# Designing a nanobody against a meta cleavage enzyme subunit

The target is a subunit of a meta cleavage enzyme from Pseudomonadota.

Target sequence: MGTTASYPVNRLMQELFTNPGNVELFRADREALYERYGLSSAQRAALDEGGFGALTAVGLHPVLQMHHFMLTNPMAPDFVSVKAYRKMVDRNG

Starting nanobody, numbered sequentially along the chain: QVQLVESGGGVVQPGRSLRLSCAASGFTSSIDVMGWYRQAPGKQRELVASILVQFGLTNYADSVKGRFTISRDNSKNTMYLQMNSLKPEDTAVYYCATVIFRGGGIYMYWGQGTQVTVSS

A model of the two together, with the target as the first chain:
């Protein structure tokens, strides 16, 4: 899960992946979640901006980067097949 | 200021190969996806191949799997599409594209297109 500094952003994104009800809170008041998980300014900026370069720079795990991408971009499935996504998870998991 | 320049299109016989190139310049943000789309007459533009730049993860349309290969030059913002075993149904205008994901938005940039014609 990256470095100790990256733990908060990975924990937050893991929570969104495992608890779908929190997706609505993220959409409605993401700053409350950022505060709850103690995200740094850089981590918050990366989650707000998106993009794999920015997410990698704050140490977000690749599988969680893909989840963030799928969560925040309705057209994401056009670029990522289910098979390719599974291969990525297997390689990193 | 952003430019995508395709090259390598042409007229070839079935069974032959072509290699398309795309040079990207003028981008101020990291490119997240690079890809090739094609559009045949009377049809919608379709994704042919893409690569997620950060991960090197490729995706191909079913109709080209095993025949086409997308790749990147690691030292440049240049990508390639190697098209082997070309068929008449591959005839189309091929477009280089880049995709940047920012703030929940998708920003797509397109080249001018290069014609590929496969006929006997």
């Amino acid at each position: 899960m990256g470095t100790t500094a990256s733990y908060p952003v990975n924990r937050l994104m893991q929570e969104l992946f495992t608890n779908p009800g929190n997706v609505e809170l993220f959409r409605a008041d993401r700053e409350a979640l950022y505060e709850r998980y103690g995200l740094s300014s850089a981590q918050r900026a990366a989650l707000d901006e998106g993009g794999f370069g920015a997410l990698t720079a704050v140490g977000l795990h690749p599988v969680l980067q893909m989840h963030h991408f799928m969560l925040t971009n309705p057209m994401a499935p056009d670029f990522v097949s289910v098979k390719a996504y599974r291969k990525m998870v297997d390689r990193n998991g | 200021q952003v430019q995508l320049v395709e090259s390598g299109g042409g007229v070839v016989q079935p069974g032959r190969s072509l290699r398309l190139s795309c040079a990207a310049s003028g981008f101020t943000s990291s490119i997240d996806v690079m890809g090739w789309y094609r559009q045949a007459p009377g049809k919608q533009r379709e994704l042919v191949a893409s690569i997620l730049v950060q991960f090197g993860l490729t995706n191909y349309a079913d109709s080209v799997k095993g025949r086409f290969t997308i790749s990147r030059d690691n030292s440049k913002n240049t990508m390639y599409l190697q098209m082997n075993s070309l068929k008449p149904e591959d005839t189309a205008v091929y477009y280089c594209a880049t995709v940047i994901f920012r703030g929940g938005g998708i920003y797509m940039y397109w080249g001018q297109g290069t014609q590929v014609t496969v006929s006997s």

Every structure described here, and every gain, loss or tie, is a computational estimate rather than a measurement.

## 1. Ile106Phe

Problem: Binder Ile106, in CDR3, rests against target Met75. What does an aromatic ring do here?

Solution: Predicted affinity rises, and this variant becomes the parent, the design on which further swaps are made. Phe106 keeps the Met75 contact, while binder Leu57 reaches target Val80. A broad ring may suit methionine's polarizable sulfur.

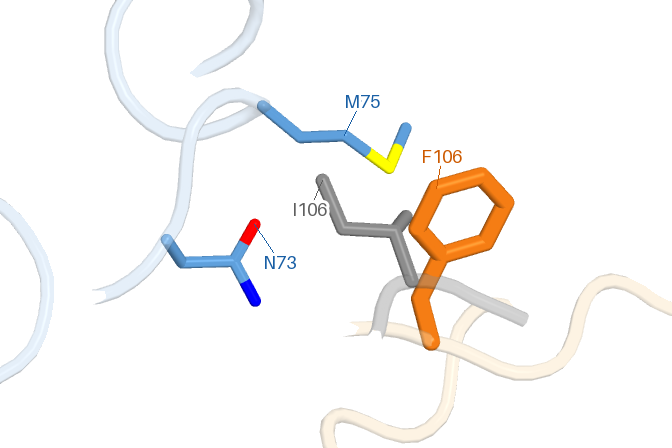
Ile106Phe beside target Asn73 and Met75, with the old side chain gray, the new one orange and target residues blue. The close-ups each come from a single predicted structure, whose polar contacts are dashed; the description keeps to bonds found in a majority of the models.

## 2. Phe55Leu

Problem: In CDR2, binder Phe55 touches target Phe52, Pro62, Met66 and Met88. Can leucine do the same job?

Solution: Computed binding goes down, so the parent stays. Leu55 loses Met88 but holds the other partners. Its shorter reach probably costs more than a new contact between binder Gln54 and target Gly53 returns.

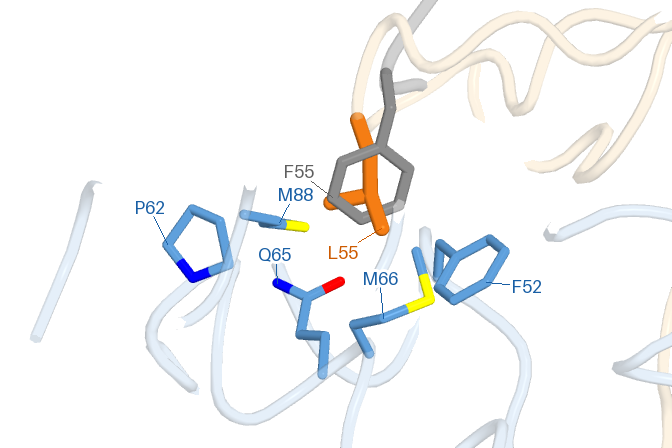
Phe55Leu among target Phe52, Pro62, Met66 and Met88.

## 3. Ser50Ala + Phe101Tyr

Problem: Binder Ser50, in CDR2, touches target Phe79, while Phe101, in CDR3, meets target Phe52, Phe69, Asn73 and Phe79. What if the former loses a hydroxyl and the latter gains one?

Solution: The calculation strongly disfavors the pair, which is dropped. No reliable bound arrangement emerges, so contacts cannot explain the loss or assign it to either swap.

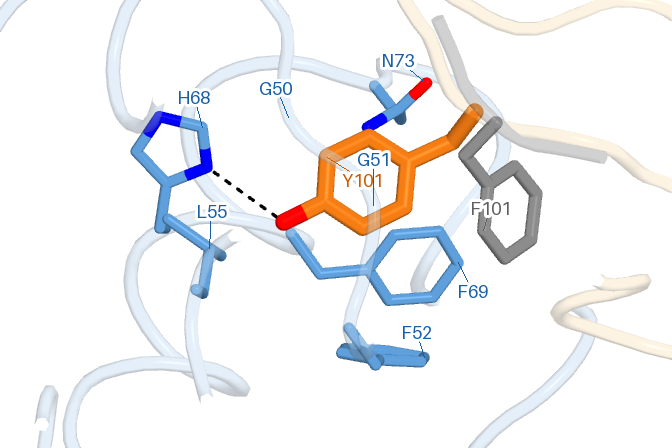
Phe101Tyr near target Phe52, Phe69 and Asn73.

## 4. Ser50Thr

Problem: Threonine keeps the hydroxyl of binder Ser50 and adds a methyl group. How does that play beside target Phe79?

Solution: Predicted affinity falls sharply, and Ser50 stays. The nanobody cannot be placed with confidence. Position 50 may be sensitive to side-chain shape, though there are no contacts to show why.

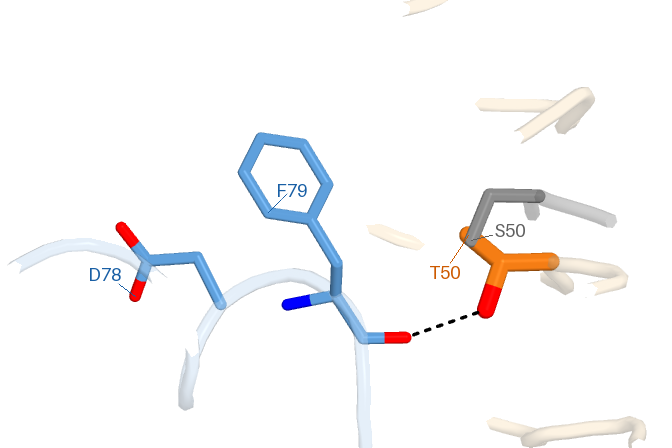
Ser50Thr beside target Asp78 and Phe79.

## 5. Phe101Val

Problem: Binder Phe101 lies among target Phe52, Phe69, Asn73 and Phe79. What follows when its ring gives way to a small, branched side chain?

Solution: The modelled interface improves, giving a new parent. Val101 sits against target Gly50, Gly51 and Phe69. Binder Gly104 gains backbone hydrogen bonds with target Asp48 and Glu49, and binder Val99 takes over from Ser50 against target Phe79. The smaller residue seems to let CDR3 settle against the target's main chain.

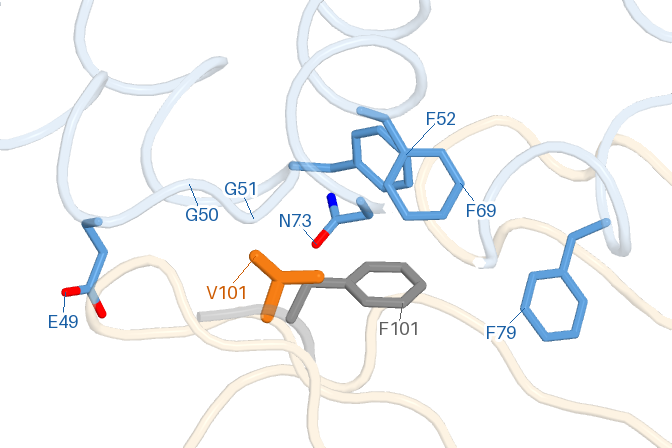
Phe101Val with target Gly50, Gly51, Phe52, Phe69 and Phe79.

## 6. Leu57Val + Val101His

Problem: Binder Leu57, in CDR2, leans on target Lys87 and Met88, and Val101 on target Gly50, Gly51 and Phe69. What comes of shortening one and making the other polar?

Solution: The variant underperforms in silico and is set aside. His101 keeps those neighbors and hydrogen bonds to target Asn73, but Val57 has no lasting partner. The main-chain bond between binder Gly103 and target Glu49 also goes. These losses may outweigh the new bond, with either swap potentially responsible.

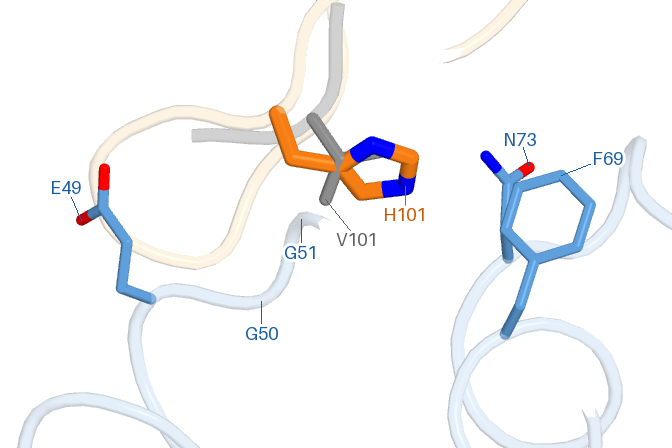
Val101His near target Gly50, Gly51, Phe69 and Asn73.

## 7. Leu52Met + Leu57Ile

Problem: In CDR2, binder Leu52 contacts target Phe52 and Met66, and Leu57 contacts target Lys87 and Met88. Does shape matter if both stay hydrophobic?

Solution: Computed binding goes down steeply, leaving the parent in place. The model finds no dependable pose to explain this. Hydrophobicity alone appears insufficient, although the two swaps cannot be judged separately.

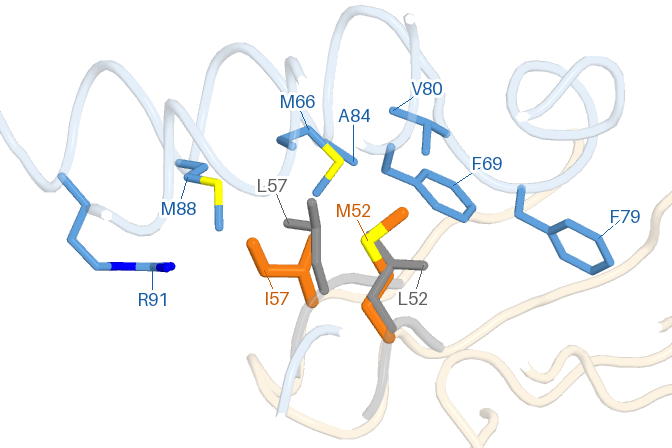
Leu52Met + Leu57Ile with target Met66, Val80, Ala84 and Met88.

## 8. Phe55Gly + Leu57Ile

Problem: Binder Phe55 touches target Phe52, Pro62, Gln65 and Met88, and its backbone hydrogen bonds to target Arg91. What if its side chain goes while binder Leu57, on target Lys87 and Met88, becomes isoleucine?

Solution: The modelled interface deteriorates, and neither swap is kept. Gly55 makes no persistent contact, and Ile57 retains only Met88. Binder Gln54 gains a hydrogen bond to target Gln65, but binder Gly104 loses its backbone bonds. Uncovering the hydrophobic patch is a plausible cause.

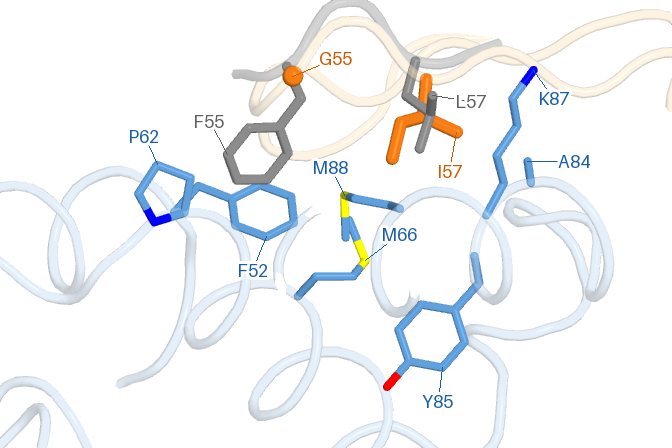
Phe55Gly + Leu57Ile with target Phe52, Pro62, Lys87 and Met88.

## 9. Phe55Leu + Met108Asp

Problem: Binder Phe55 still spans target Phe52, Pro62, Gln65 and Met88, while Met108, in CDR3, touches target Met75. How does leucine at 55 fare alongside an acid at 108?

Solution: The pair outperforms the parent in silico and replaces it. Leu55 keeps target Phe52 and Pro62, and Asp108 meets target Phe79. Binder framework residue Tyr37 now touches Phe79 and hydrogen bonds to its backbone, while binder Val33 shifts from Phe79 to target Val80. Since Phe55Leu alone loses in variant 2, the gain may come from Asp108 or depend on the changed parent.

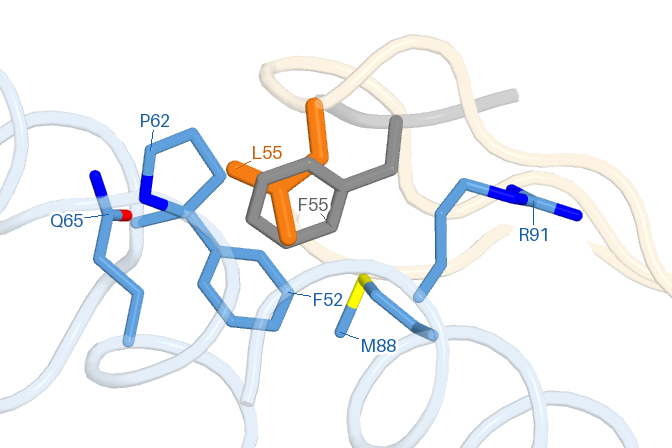
Phe55Leu among target Phe52, Pro62, Gln65, Met88 and Arg91.

## 10. Leu57Ile

Problem: Binder Leu57 now touches just target Met88. What does moving its branch point do?

Solution: Predicted affinity is essentially unchanged, and the parent keeps leucine. Ile57 also reaches Met88, suggesting that either shape serves this contact.

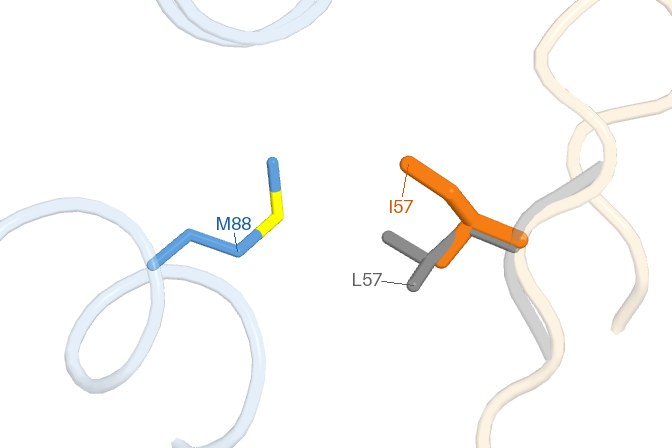
Leu57Ile beside target Met88.

## 11. Val101Phe + Asp108Gln

Problem: Binder Val101 lies on target Gly50, Gly51 and Phe69, and Asp108 on target Phe79. What happens with the ring restored at 101 and a longer, neutral residue at 108?

Solution: The variant is heavily disfavored by the calculation and discarded. Phe101 meets target Phe52, Phe69, Met75 and Phe79, while Gln108 finds no stable partner. Binder Tyr37 loses Phe79, and binder Val33 loses target Val80. The ring may disturb that arrangement, though glutamine could share the blame.

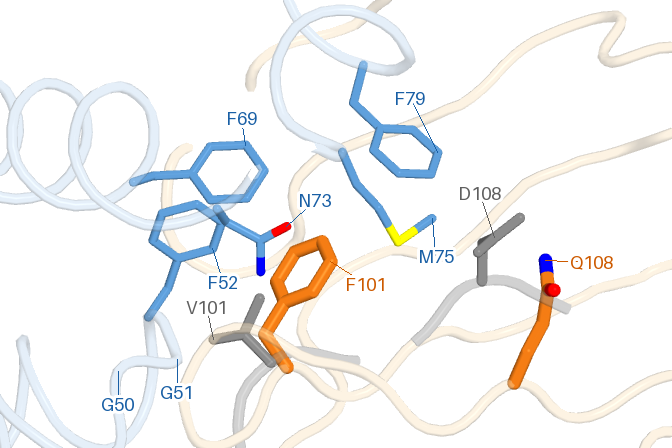
Val101Phe + Asp108Gln with target Phe52, Phe69, Met75 and Phe79.

## 12. Phe106Leu

Problem: Binder Phe106 now contacts target Phe69, Asn73, Met75, Ala76 and Phe79. How does an aliphatic side chain compare?

Solution: Computed binding goes down, so Phe106 remains. Leu106 gives up Met75 and Ala76, probably because it cannot cover as much surface as the ring.

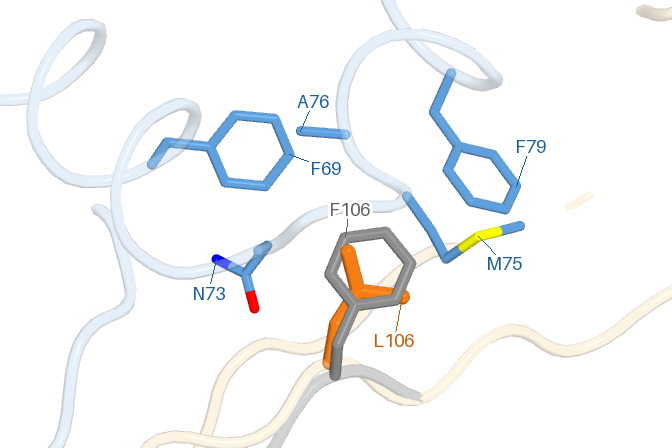
Phe106Leu among target Phe69, Asn73, Met75, Ala76 and Phe79.

## 13. Asp32Tyr

Problem: Binder Asp32, in CDR1, rests on target Phe52 and hydrogen bonds to its backbone. Is tyrosine a better partner for that aromatic residue?

Solution: Predicted affinity falls a long way, and Asp32 is retained. With no trustworthy pose the cause is uncertain, but a bulky ring is unlikely to reproduce the short carboxylate's hydrogen bond.

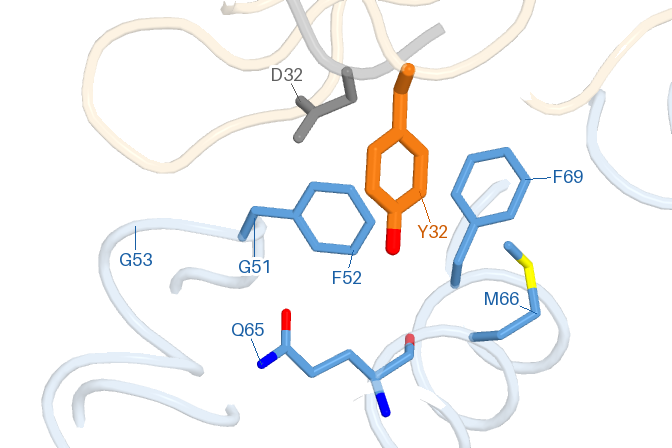
Asp32Tyr near target Gly51, Phe52 and Gly53.

## 14. Leu52Ile + Val101Phe

Problem: Binder Leu52 touches target Phe52, Met66 and Val80, and Val101 touches target Gly50, Gly51 and Phe69. How does the ring at 101 fare with isoleucine at 52?

Solution: The modelled interface deteriorates markedly, and the parent stands. Ile52 keeps the same partners, while Phe101 trades the glycines for target Phe52 and Phe79. Binder Arg102 gains a salt bridge to target Glu49, but binder Tyr37 and Val33 again lose Phe79 and Val80. The echo of variant 11 points toward Phe101.

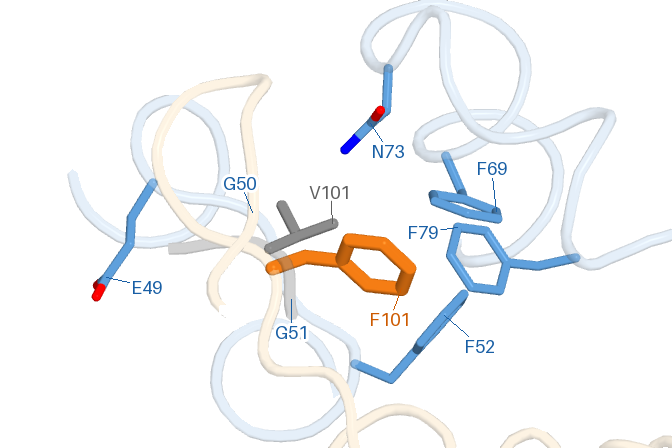
Val101Phe with target Gly50, Gly51, Phe52, Phe69 and Phe79.

## 15. Leu52Ile + Asp108Asn

Problem: Binder Leu52 sits on target Phe52, Met66 and Val80, and Asp108 on target Phe79. What if isoleucine at 52 comes with an amide at 108?

Solution: The calculation favors this variant, making it the parent. Ile52 holds Phe52 and Met66 but not Val80, and Asn108 stays on Phe79. Binder Gln54 gains packing against target Thr56, while binder Gly103 loses its bond to the main chain of target Glu49. Removing a charge beside a hydrophobic ring may help, but neither swap is tested alone.

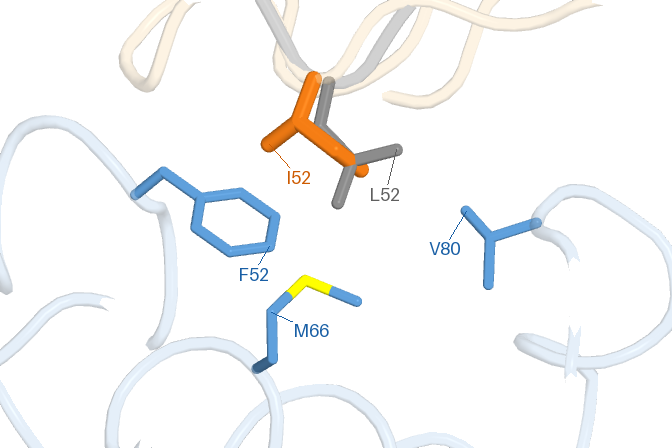
Leu52Ile beside target Phe52, Met66 and Val80.

## 16. Gly103Leu

Problem: The backbone of binder Gly103, in CDR3, still hydrogen bonds to target Glu49. What does adding a side chain bring?

Solution: The variant underperforms badly in silico, so glycine stays. Leu103 touches target Asp48 and Thr72 and bonds to the Glu49 backbone. However, binder Val33 loses target Phe69 and Val80, and binder Tyr37 loses its hydrogen bond to target Phe79. The added bulk may shift the whole nanobody.

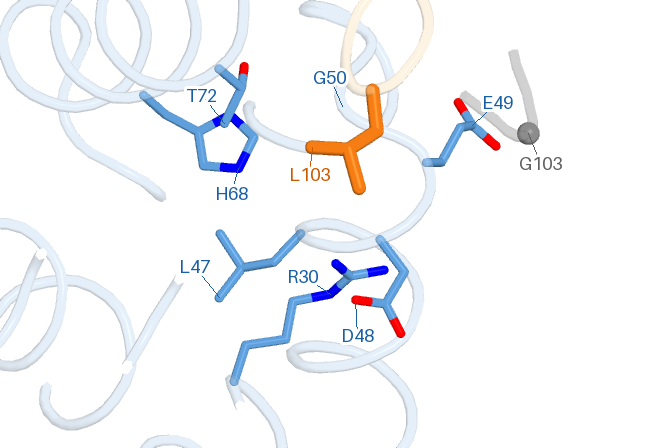
Gly103Leu near target Asp48, Glu49 and Thr72, with the old binder laid onto the new pose.

## 17. Asn108Arg

Problem: Binder Asn108 touches target Phe79, next to the target's acidic Asp78. What does a long, positive side chain do here?

Solution: Computed binding goes far down, and Asn108 is kept. Arg108 forms a salt bridge with Asp78 and touches target Met75 and Phe79. Meanwhile binder Val33 loses target Val80, and binder Leu47 and Asn59 lose target Ser81. Accommodating arginine apparently costs more than the ion pair repays.

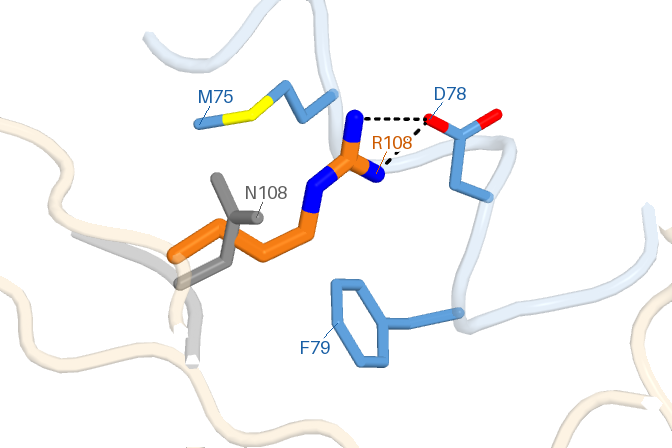
Asn108Arg with target Met75, Asp78 and Phe79.

## 18. Leu55Phe + Gly104Arg

Problem: Binder Leu55 contacts target Phe52 and Pro62, while Gly104, in CDR3, bonds to the backbone of target Asp48 and Glu49. What results from enlarging both?

Solution: Predicted affinity falls steeply, and the parent is unchanged. Phe55 adds target Gln65, Met66 and Met88, but Arg104 loses the backbone bonds and lies against target Arg30. Binder Val33 and Tyr37 lose the same contacts as in variant 16. Charge repulsion and the lost bonds are likely causes, though the swaps are not separated.

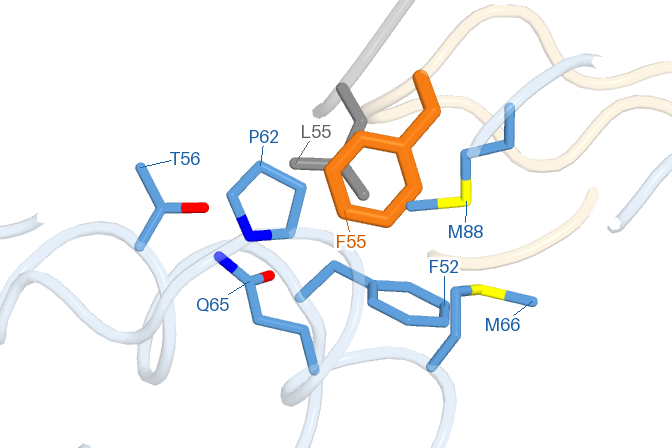
Leu55Phe among target Phe52, Pro62, Gln65, Met66 and Met88.

## What this target wants

The best design is variant 15, whose predicted affinity is far above the start and whose interface is confidently modelled. It carries Leu52Ile + Phe55Leu + Phe101Val + Ile106Phe + Met108Asn.

Final sequence: QVQLVESGGGVVQPGRSLRLSCAASGFTSSIDVMGWYRQAPGKQRELVASIIVQLGLTNYADSVKGRFTISRDNSKNTMYLQMNSLKPEDTAVYYCATVIVRGGGFYNYWGQGTQVTVSS

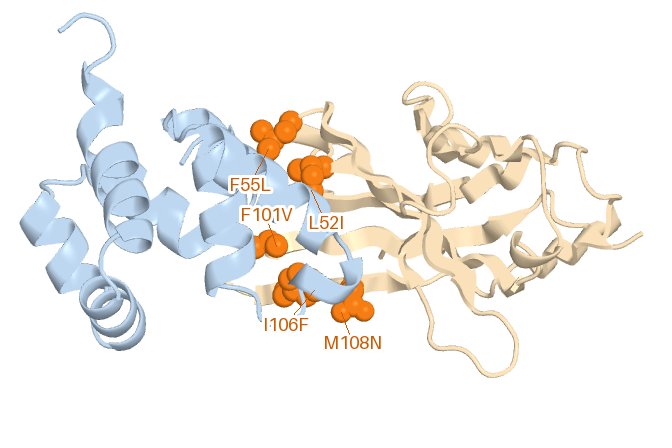
The final complex, with the target pale blue, the binder pale orange and side chains that differ from the start as orange spheres.

The predictions favor a binder that covers target Phe52, Phe69 and Phe79 with closely fitting side chains. Binder Tyr37, Ala97, Val99, Phe106, Asn108 and Trp110 surround Phe79, with an aromatic ring preferred at 106 and a short polar residue at 108. A compact valine at 101 suits target Gly50, Gly51 and Phe69. In CDR2, medium aliphatic residues at 52, 55 and 57 cover target Phe52, Pro62, Met66 and Met88.

They also favor hydrogen bonds along the target's backbone, from binder Asp32 to Phe52, Tyr37 to Phe79, and Gly104 to Asp48 and Glu49.

The calculations argue against bulk at binder positions 32, 101, 103, 104 and 108, against replacing Ser50, and against cutting 55 to glycine or 57 to valine, though several of these lessons rest on paired swaps. In these models, a new salt bridge or extra packing is a poor trade when it pulls binder Val33 off target Val80 or breaks the bond between binder Tyr37 and target Phe79.